# Fitting a minibinder to a strand edge and a hydrophobic patch

This site on a bacterial DUF1269 domain-containing protein poses a double chemical problem. An exposed strand edge needs backbone hydrogen-bond partners, while the hydrophobic patch beside it needs covering within a largely acidic rim. The starting 70-residue minibinder meets the edge with its first strand and the patch with its helix.

Target: MRGPIDYIVLEFEGNQFKGEVLSALTDAVSKKIINVLDLAVILKDENGNVVSLELNNLDGELAQSIAALHREKAGLISMEDTEEVGEVLAPNNAAGLLIIEQLWAKDLKRALINANGKLVSEGRIHPDAAAELDEEEEN

Starting binder: RFKLGRPEINIRFRRDPDKGIYILEVFPYDKNGELIKEYEFEFDDEDGKLTIKDLIRFAFFFVFFIKYFQ

Co-folded model of the target and the binder:
């Protein structure tokens, strides 16, 4: 059973997403707490202009590994997705758009499904995208 | 390529250094893009030991929590 798949936005004041935040995400991946299925990073300046950061230019193993995946297959997060999030991003803030699997929660999700027979929010990711991820054996 | 739709949850991280706290604001959205409810957490960092890593891990836990318990 795959863990919960979530599409989330992490928003930080100032230019904080690049250094300490990317390190924290890399650490979580290395400890098998999450798997990052796709990542996009955007900034909104003081004037409301939104800039996407190229993953190849970011430090850290996570950004580089996702950039490498993009060279082989288009990512799940499009330019349109980053534009939509950018519209609601506060000026001078940065955001990471993340599609993650919550690996730590796999057994807990299974127990809750068995006990309750329902899955409250998983349908917010398009079913075909989720099924496509399940068909791939390697990341 | 399939479209993702709207992000399920936005989480904003803020720090107030004068008060020595971190603030997490969580904005879960329904399938129509409407805010379901706003959550706010304050984390006391008076010892200076709280890190962004700790907050991000709490955020992932809380995302799971609101999906399966609310």
């Amino acid at each position: 059973m795959r863990g919960p798949i979530d599409y989330i936005v992490l928003e930080f004041e100032g230019n904080q997403f690049k250094g300490e935040v990317l390190s924290a995400l890399t650490d979580a991946v290395s400890k098998k707490i999450i798997n990052v299925l796709d990542l996009a990073v955007i900034l909104k300046d003081e004037n409301g202009n939104v800039v996407s950061l190229e993953l190849n230019n970011l430090d850290g193993e996570l950004a580089q590994s996702i950039a490498a995946l993009h060279r082989e297959k288009a990512g799940l997060i499009s330019m349109e997705d980053t534009e939509e999030v950018g519209e609601v991003l506060a000026p001078n803030n940065a955001a990471g758009l993340l599609i993650i699997e919550q690996l730590w929660a796999k057994d807990l999700k299974r127990a809750l499904i068995n006990a309750n027979g329902k899955l409250v929010s998983e349908g917010r990711i398009h079913p075909d995208a989720a099924a496509e991820l399940d068909e791939e054996e390697e990341n | 390529r399939f479209k993702l739709g709207r992000p399920e949850i936005n989480i904003r991280f803020r720090r107030d250094p004068d008060k020595g706290i971190y603030i997490l604001e969580v904005f879960p959205y329904d399938k129509n893009g409407e805010l379901i409810k706003e959550y706010e957490f304050e984390f006391d960092d008076e010892d200076g030991k709280l890190t962004i890593k700790d907050l991000i891990r709490f955020a992932f836990f809380f995302v799971f929590f609101i999906k399966y318990f609310q």

All structures and effects here come from computation, not experiment. Each mutant is made from the best design so far and compared with it.

## L4F+N10V+F61I+F64H

With L4F+N10V+F61I+F64H, predicted affinity decreases. On the binder helix, F64 reaches target P4, W104, A105, L108 and L112, whereas H64 keeps only W104, a contact that I61 loses. Poorer hydrophobic cover is a plausible cause, though the loop and strand changes also shed packing.

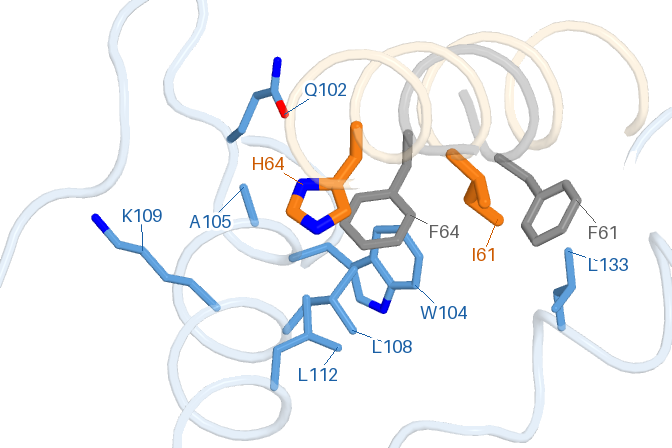
F64H and F61I near target W104, A105 and L108, with old side chains gray, new ones orange and target residues blue. In every panel, a dashed line is a polar contact in that particular model; the text counts only contacts that most of the models share.

## Y68L

Y68L makes the design less likely to bind, by the model. Near the helix end, leucine trades target L112 for K109, the binder shifts, and its F60 loses a backbone hydrogen bond to target Q102. The tyrosine may help seat the helix.

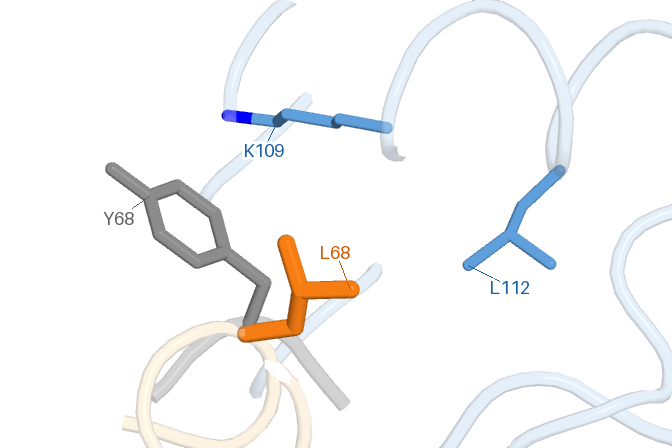
Y68L beside target K109 and L112, with the old binder overlaid on the new pose.

## K67H

K67H leaves predicted affinity about the same and is not kept. The helix lysine hydrogen-bonds to the target I5 backbone and pairs with target D6, which histidine only grazes. These polar contacts seem to add little net benefit here.

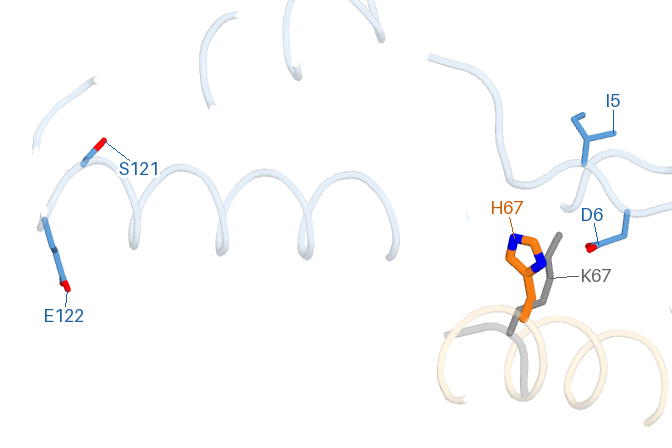
K67H near target I5 and D6.

## E8F

Predicted affinity increases with E8F, which is carried forward. The strand glutamate sits near target D6, another negative charge; phenylalanine instead lies against target Y7, whose backbone now pairs with binder I9. Relief of repulsion and aromatic packing may both contribute.

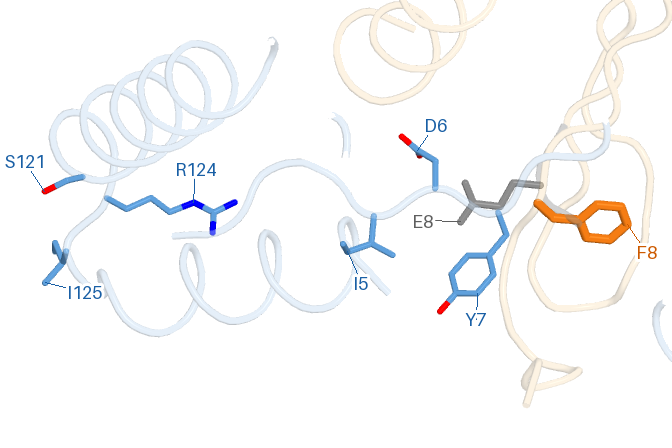
E8F beside target D6 and Y7.

## P7W+F8L+R15N+I52D

The P7W+F8L+R15N+I52D mutant has lower predicted affinity. On the helix, I52 rests against target F12 and E20; aspartate gives up that packing and brings like charge toward E20. That looks costly, but binder L8 also leaves target Y7 for V9, so the cause is not isolated.

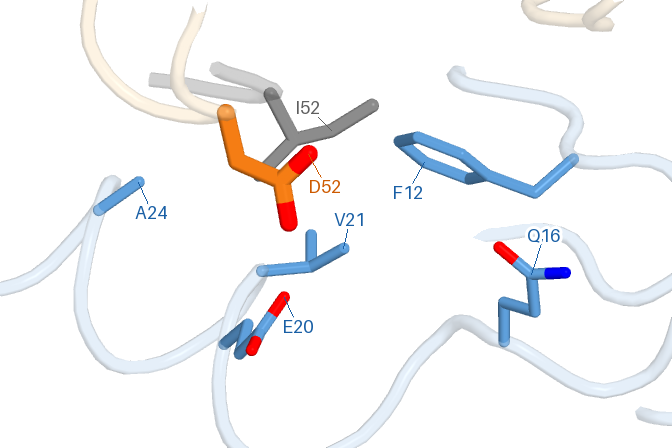
I52D near target F12, E20 and V21.

## I56W

I56W sharply decreases predicted affinity. This helix position moves from target F12 and V21 to L10, A24 and L25, while binder F13 loses its backbone hydrogen bond to target E11. The bulky indole probably pries the neighbouring strand away.

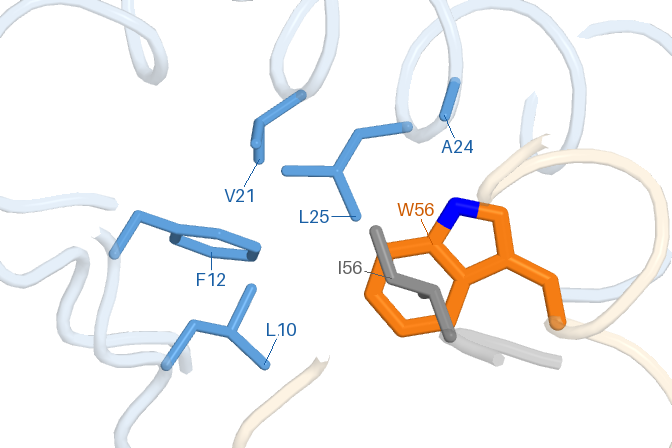
I56W among target L10, F12, V21, A24 and L25.

## R1Y+R12D

By the model, R1Y+R12D is much less likely to bind. The mutant cannot be placed reliably, so only the old contacts offer clues. Binder R1 has no stable partner, while strand residue R12 forms a salt bridge with target E11, which aspartate would be expected to repel.

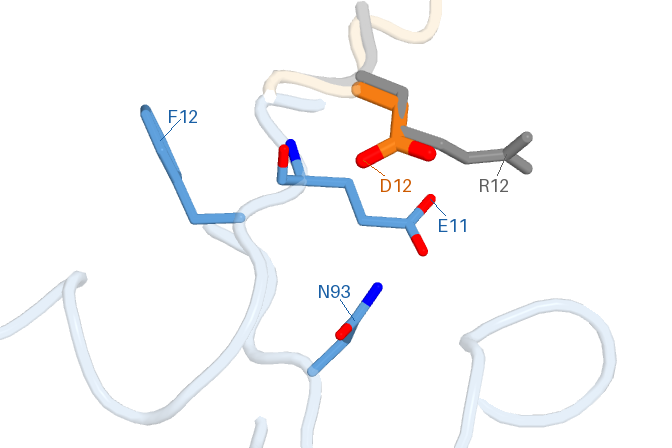
R12D near target E11, with the mutant overlaid on the earlier pose.

## R1K+R14V+Y68R+F69Q

Predicted affinity falls steeply with R1K+R14V+Y68R+F69Q, and no dependable complex emerges. Beforehand, binder Y68 and F69 both cover target L112, and binder R14 leans on target E13. Polar replacements at the helix end may suit that leucine poorly, though any of the changes could contribute.

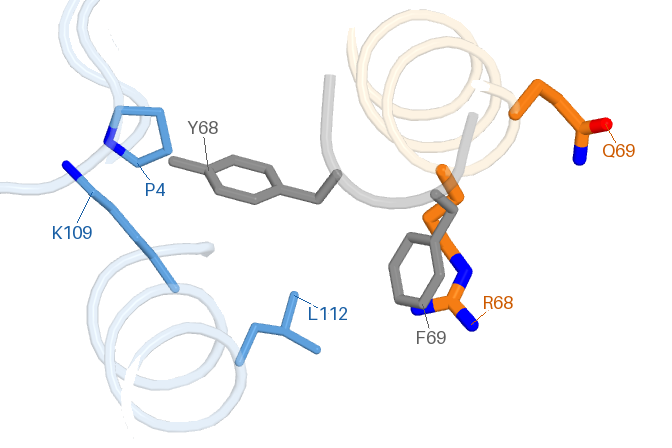
Y68R and F69Q superposed on the earlier pose, near target P4, K109 and L112.

## R57V

R57V has little effect on predicted affinity and is not carried forward. The helix arginine touches target I33, while the shorter valine finds no lasting partner, suggesting that this contact is dispensable.

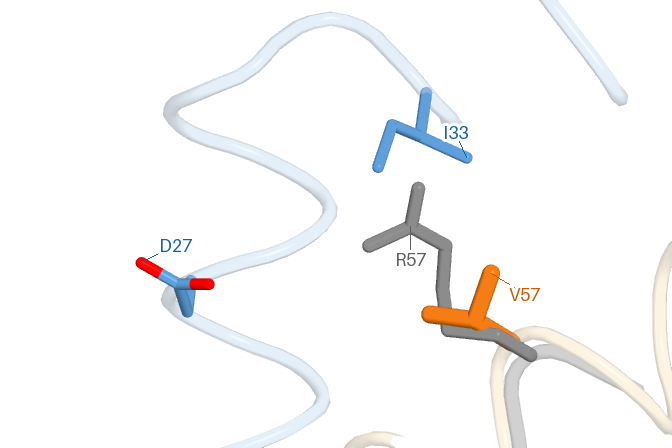
R57V near target D27 and I33.

## R1F+F8Y+I11Y+R12G

R1F+F8Y+I11Y+R12G greatly decreases predicted affinity and leaves the binder's placement uncertain. In mid-strand, binder I11 normally sits against target I8 and L10, where tyrosine may fit poorly. Glycine at position 12 cannot form the salt bridge to target E11 and may loosen the strand.

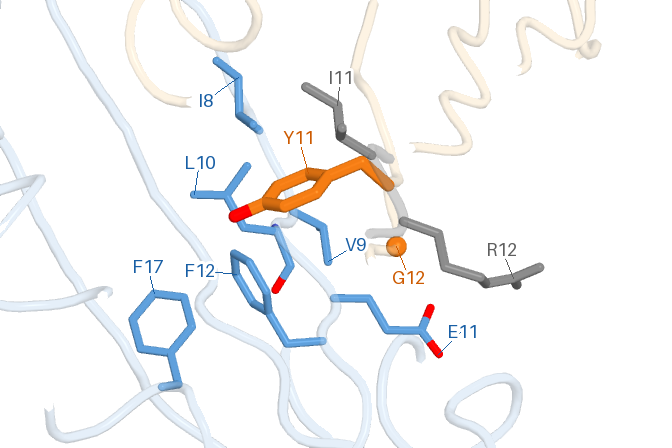
I11Y and R12G set on the earlier pose, beside target I8, L10 and E11.

## R1V+R14Y

The model finds R1V+R14Y far less likely to bind and settles on no clear arrangement. Binder R14 had touched target E13, while R1 had no consistent contact, which hardly explains so large a loss.

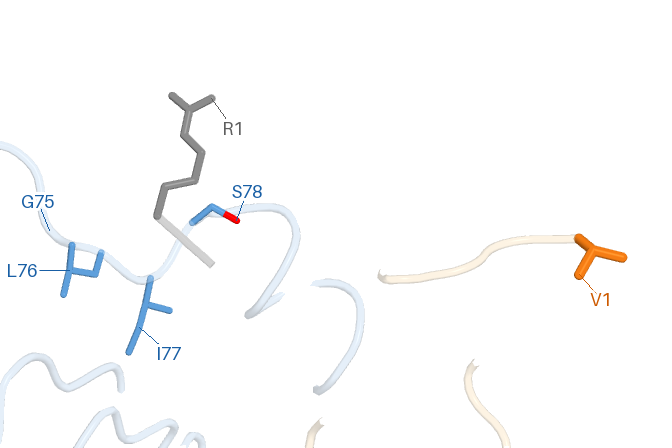
R1V near target L76 and I77, with the mutant placed on the earlier pose.

## F13I+K53S

With F13I+K53S, predicted affinity increases, and both changes are kept. Strand residue I13 retains the backbone bond to target E11 with less packing than phenylalanine. On the helix, S53 gives up a salt bridge to target D27 but avoids repulsion from target K31, and binder I56 gains target L10. The smaller side chains may let the helix settle better.

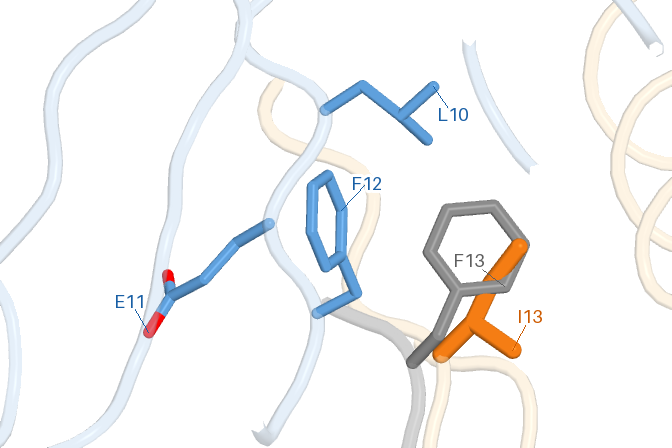
F13I beside target L10, E11 and F12.

## I56L+R57L+A59S+F64V

I56L+R57L+A59S+F64V is more likely to bind, by the model, and becomes the best design so far. Along the helix, L56 keeps target L10 and exchanges V21 for L25; L57 meets target I33 and removes a positive charge near target K31. Binder V64 covers a smaller patch than F64, at target Q102, W104 and A105, while S59 stays off the interface. Better fit and less repulsion are plausible, but no single change can be credited.

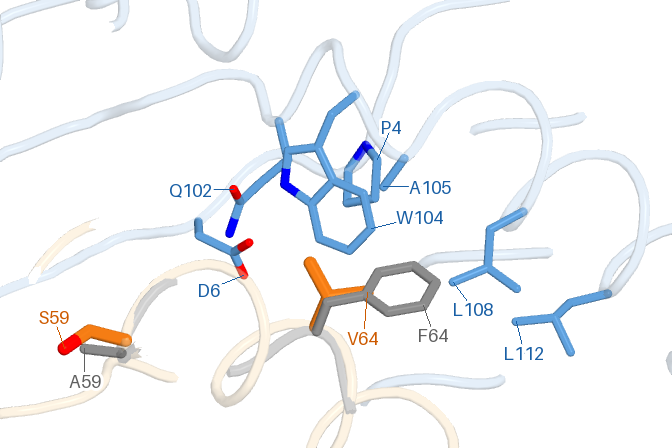
F64V and A59S, with target Q102, W104 and A105.

## R1V+R12M+R15M+Y68Q

R1V+R12M+R15M+Y68Q brings a large decrease in predicted affinity. In the best design so far, binder R1 now forms salt bridges with target E80 and E84. These disappear, along with the bridge from binder R12 to target E11 and the packing of binder Y68 on target P4 and L112. The losses probably compound.

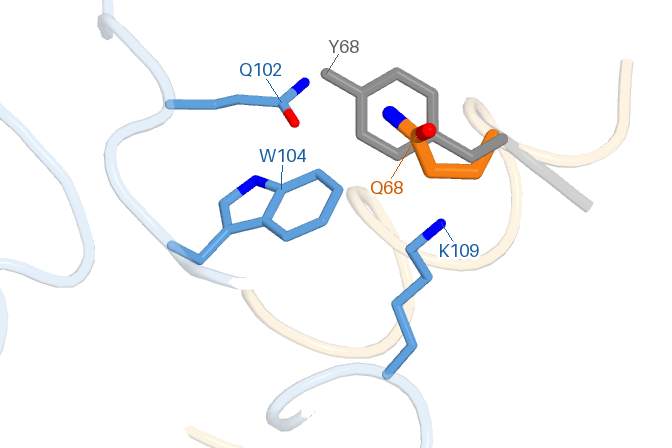
Y68Q with target Q102, W104 and K109, the old binder superposed on the new pose.

## F2D+K67M

Predicted affinity drops heavily with F2D+K67M. Binder loop residue F2 nestles among target Y7, I8, V9, D81, L97, L98 and I99; aspartate abandons this mostly hydrophobic pocket. Binder M67 loses the polar links to target I5, D6 and E132. Since K67H is tolerated in the starting design, F2D is the likelier cause.

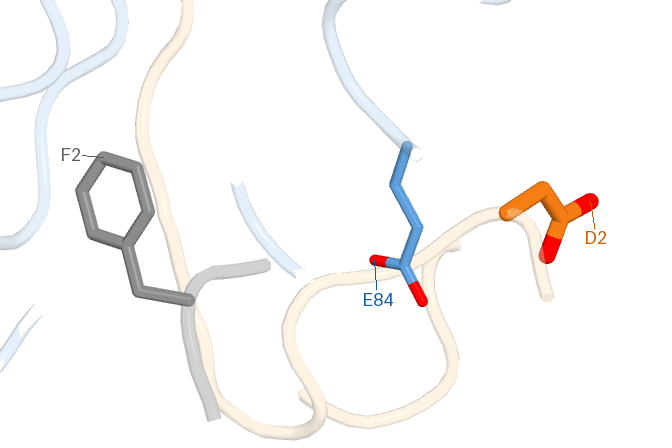
F2D with target E84, the old binder overlaid on the new pose.

## I13W

I13W decreases predicted affinity. Tryptophan preserves the strand's contacts with target E11 and F12, and new hydrogen bonds appear nearby, but binder I11 and F60 lose target I8, and binder I52 loses target F12. Its bulk seems to disturb the surrounding core.

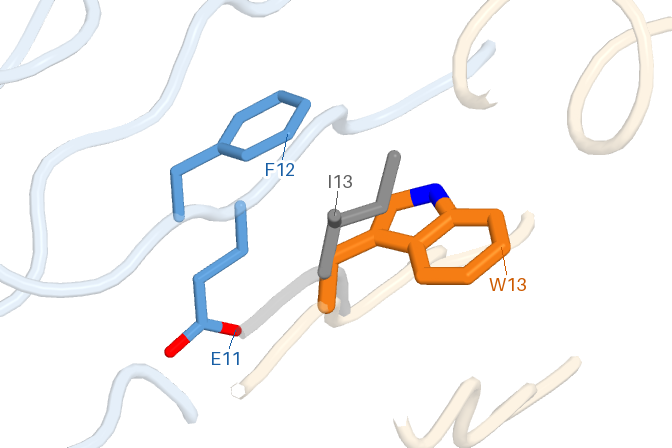
I13W next to target E11 and F12.

## I11E+K31H+V64A+K67R

The I11E+K31H+V64A+K67R mutant is much less likely to bind, by the model, and has no trustworthy bound structure. Glutamate at binder position 11 would bury charge against target I8 and L10, and alanine at 64 would offer target W104 less surface. Either could matter, whereas binder K31 had no regular target contact.

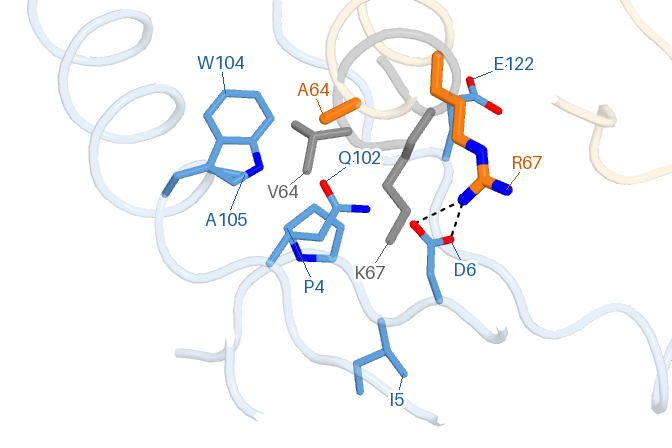
K67R and V64A near target D6, Q102 and W104.

## K3Y+I11K+F61V+Y68M

For K3Y+I11K+F61V+Y68M, predicted affinity decreases greatly. The binder docks differently: its K11 forms a salt bridge with target D6 and pairs with the backbone of target Y7 and V9 instead of V9 and E11. Binder V61 and M68 disengage. The lysine may be drawing the strand out of register.

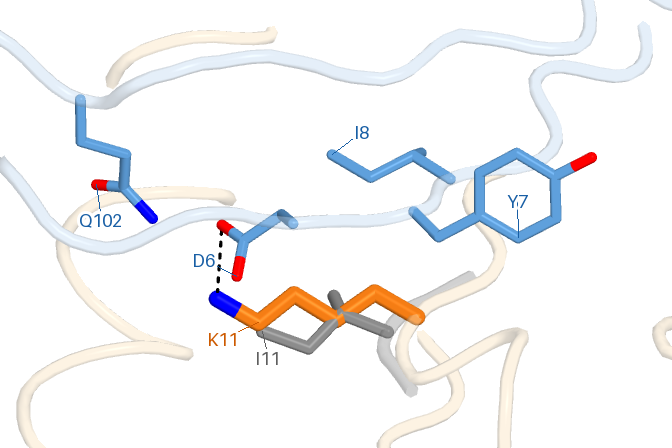
I11K near target D6, Y7 and I8, with the old binder aligned to the new pose.

## F2M+I11Y+R12F+I52V

F2M+I11Y+R12F+I52V strongly reduces predicted affinity. Binder M2 leaves the phenylalanine's pocket for target V85 and V88, position 12 loses its salt bridge, and V52 no longer reaches target F12. Binder Y11 retains the backbone pairing, which apparently cannot offset the side-chain losses.

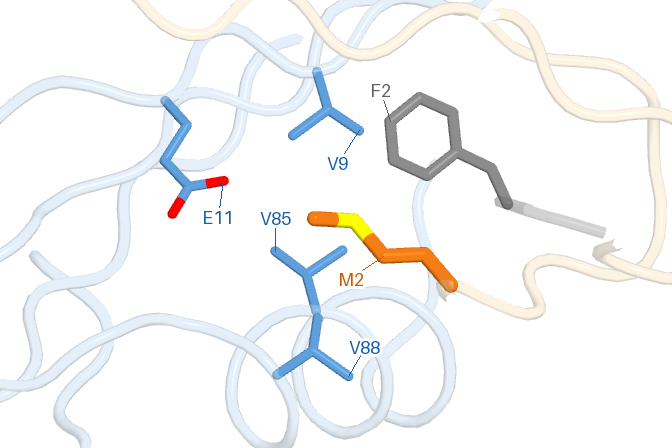
F2M near target V85 and V88, with the old binder overlaid on the new pose.

## E8F+F13I+K53S+I56L+R57L+A59S+F64V

The best design overall carries these changes, with a confidently modelled interface and much higher predicted affinity than the start.

Final binder: RFKLGRPFINIRIRRDPDKGIYILEVFPYDKNGELIKEYEFEFDDEDGKLTISDLLLFSFFFVVFIKYFQ

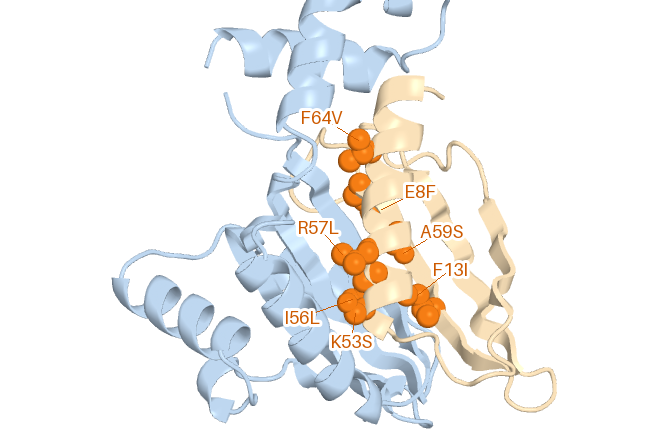
The final complex, with the target pale blue, the binder pale orange and changed side chains as orange spheres.

## What this target wants

The predictions favor a binder strand paired in register with target Y7, V9 and E11. On that strand they prefer phenylalanine over glutamate at 8, isoleucine at 11 and 13, and arginine at 12 opposite target E11. In the preceding loop, binder F2 fills a hydrophobic pocket and R1 meets target E80 and E84.

On the binder helix, they favor moderate aliphatic side chains at 52 and 56 and tyrosine at 68. Binder F60, never changed, packs centrally, while F61 and V64 cover target W104. Positions 57 and 67 appear more forgiving.

They disfavor tryptophan at binder 13 or 56, charge at 2 or 11, and acids facing target D6, E11 or E20. Many of these preferences rest on combined changes; the clearest evidence comes from the single changes at 8, 13, 56 and 68.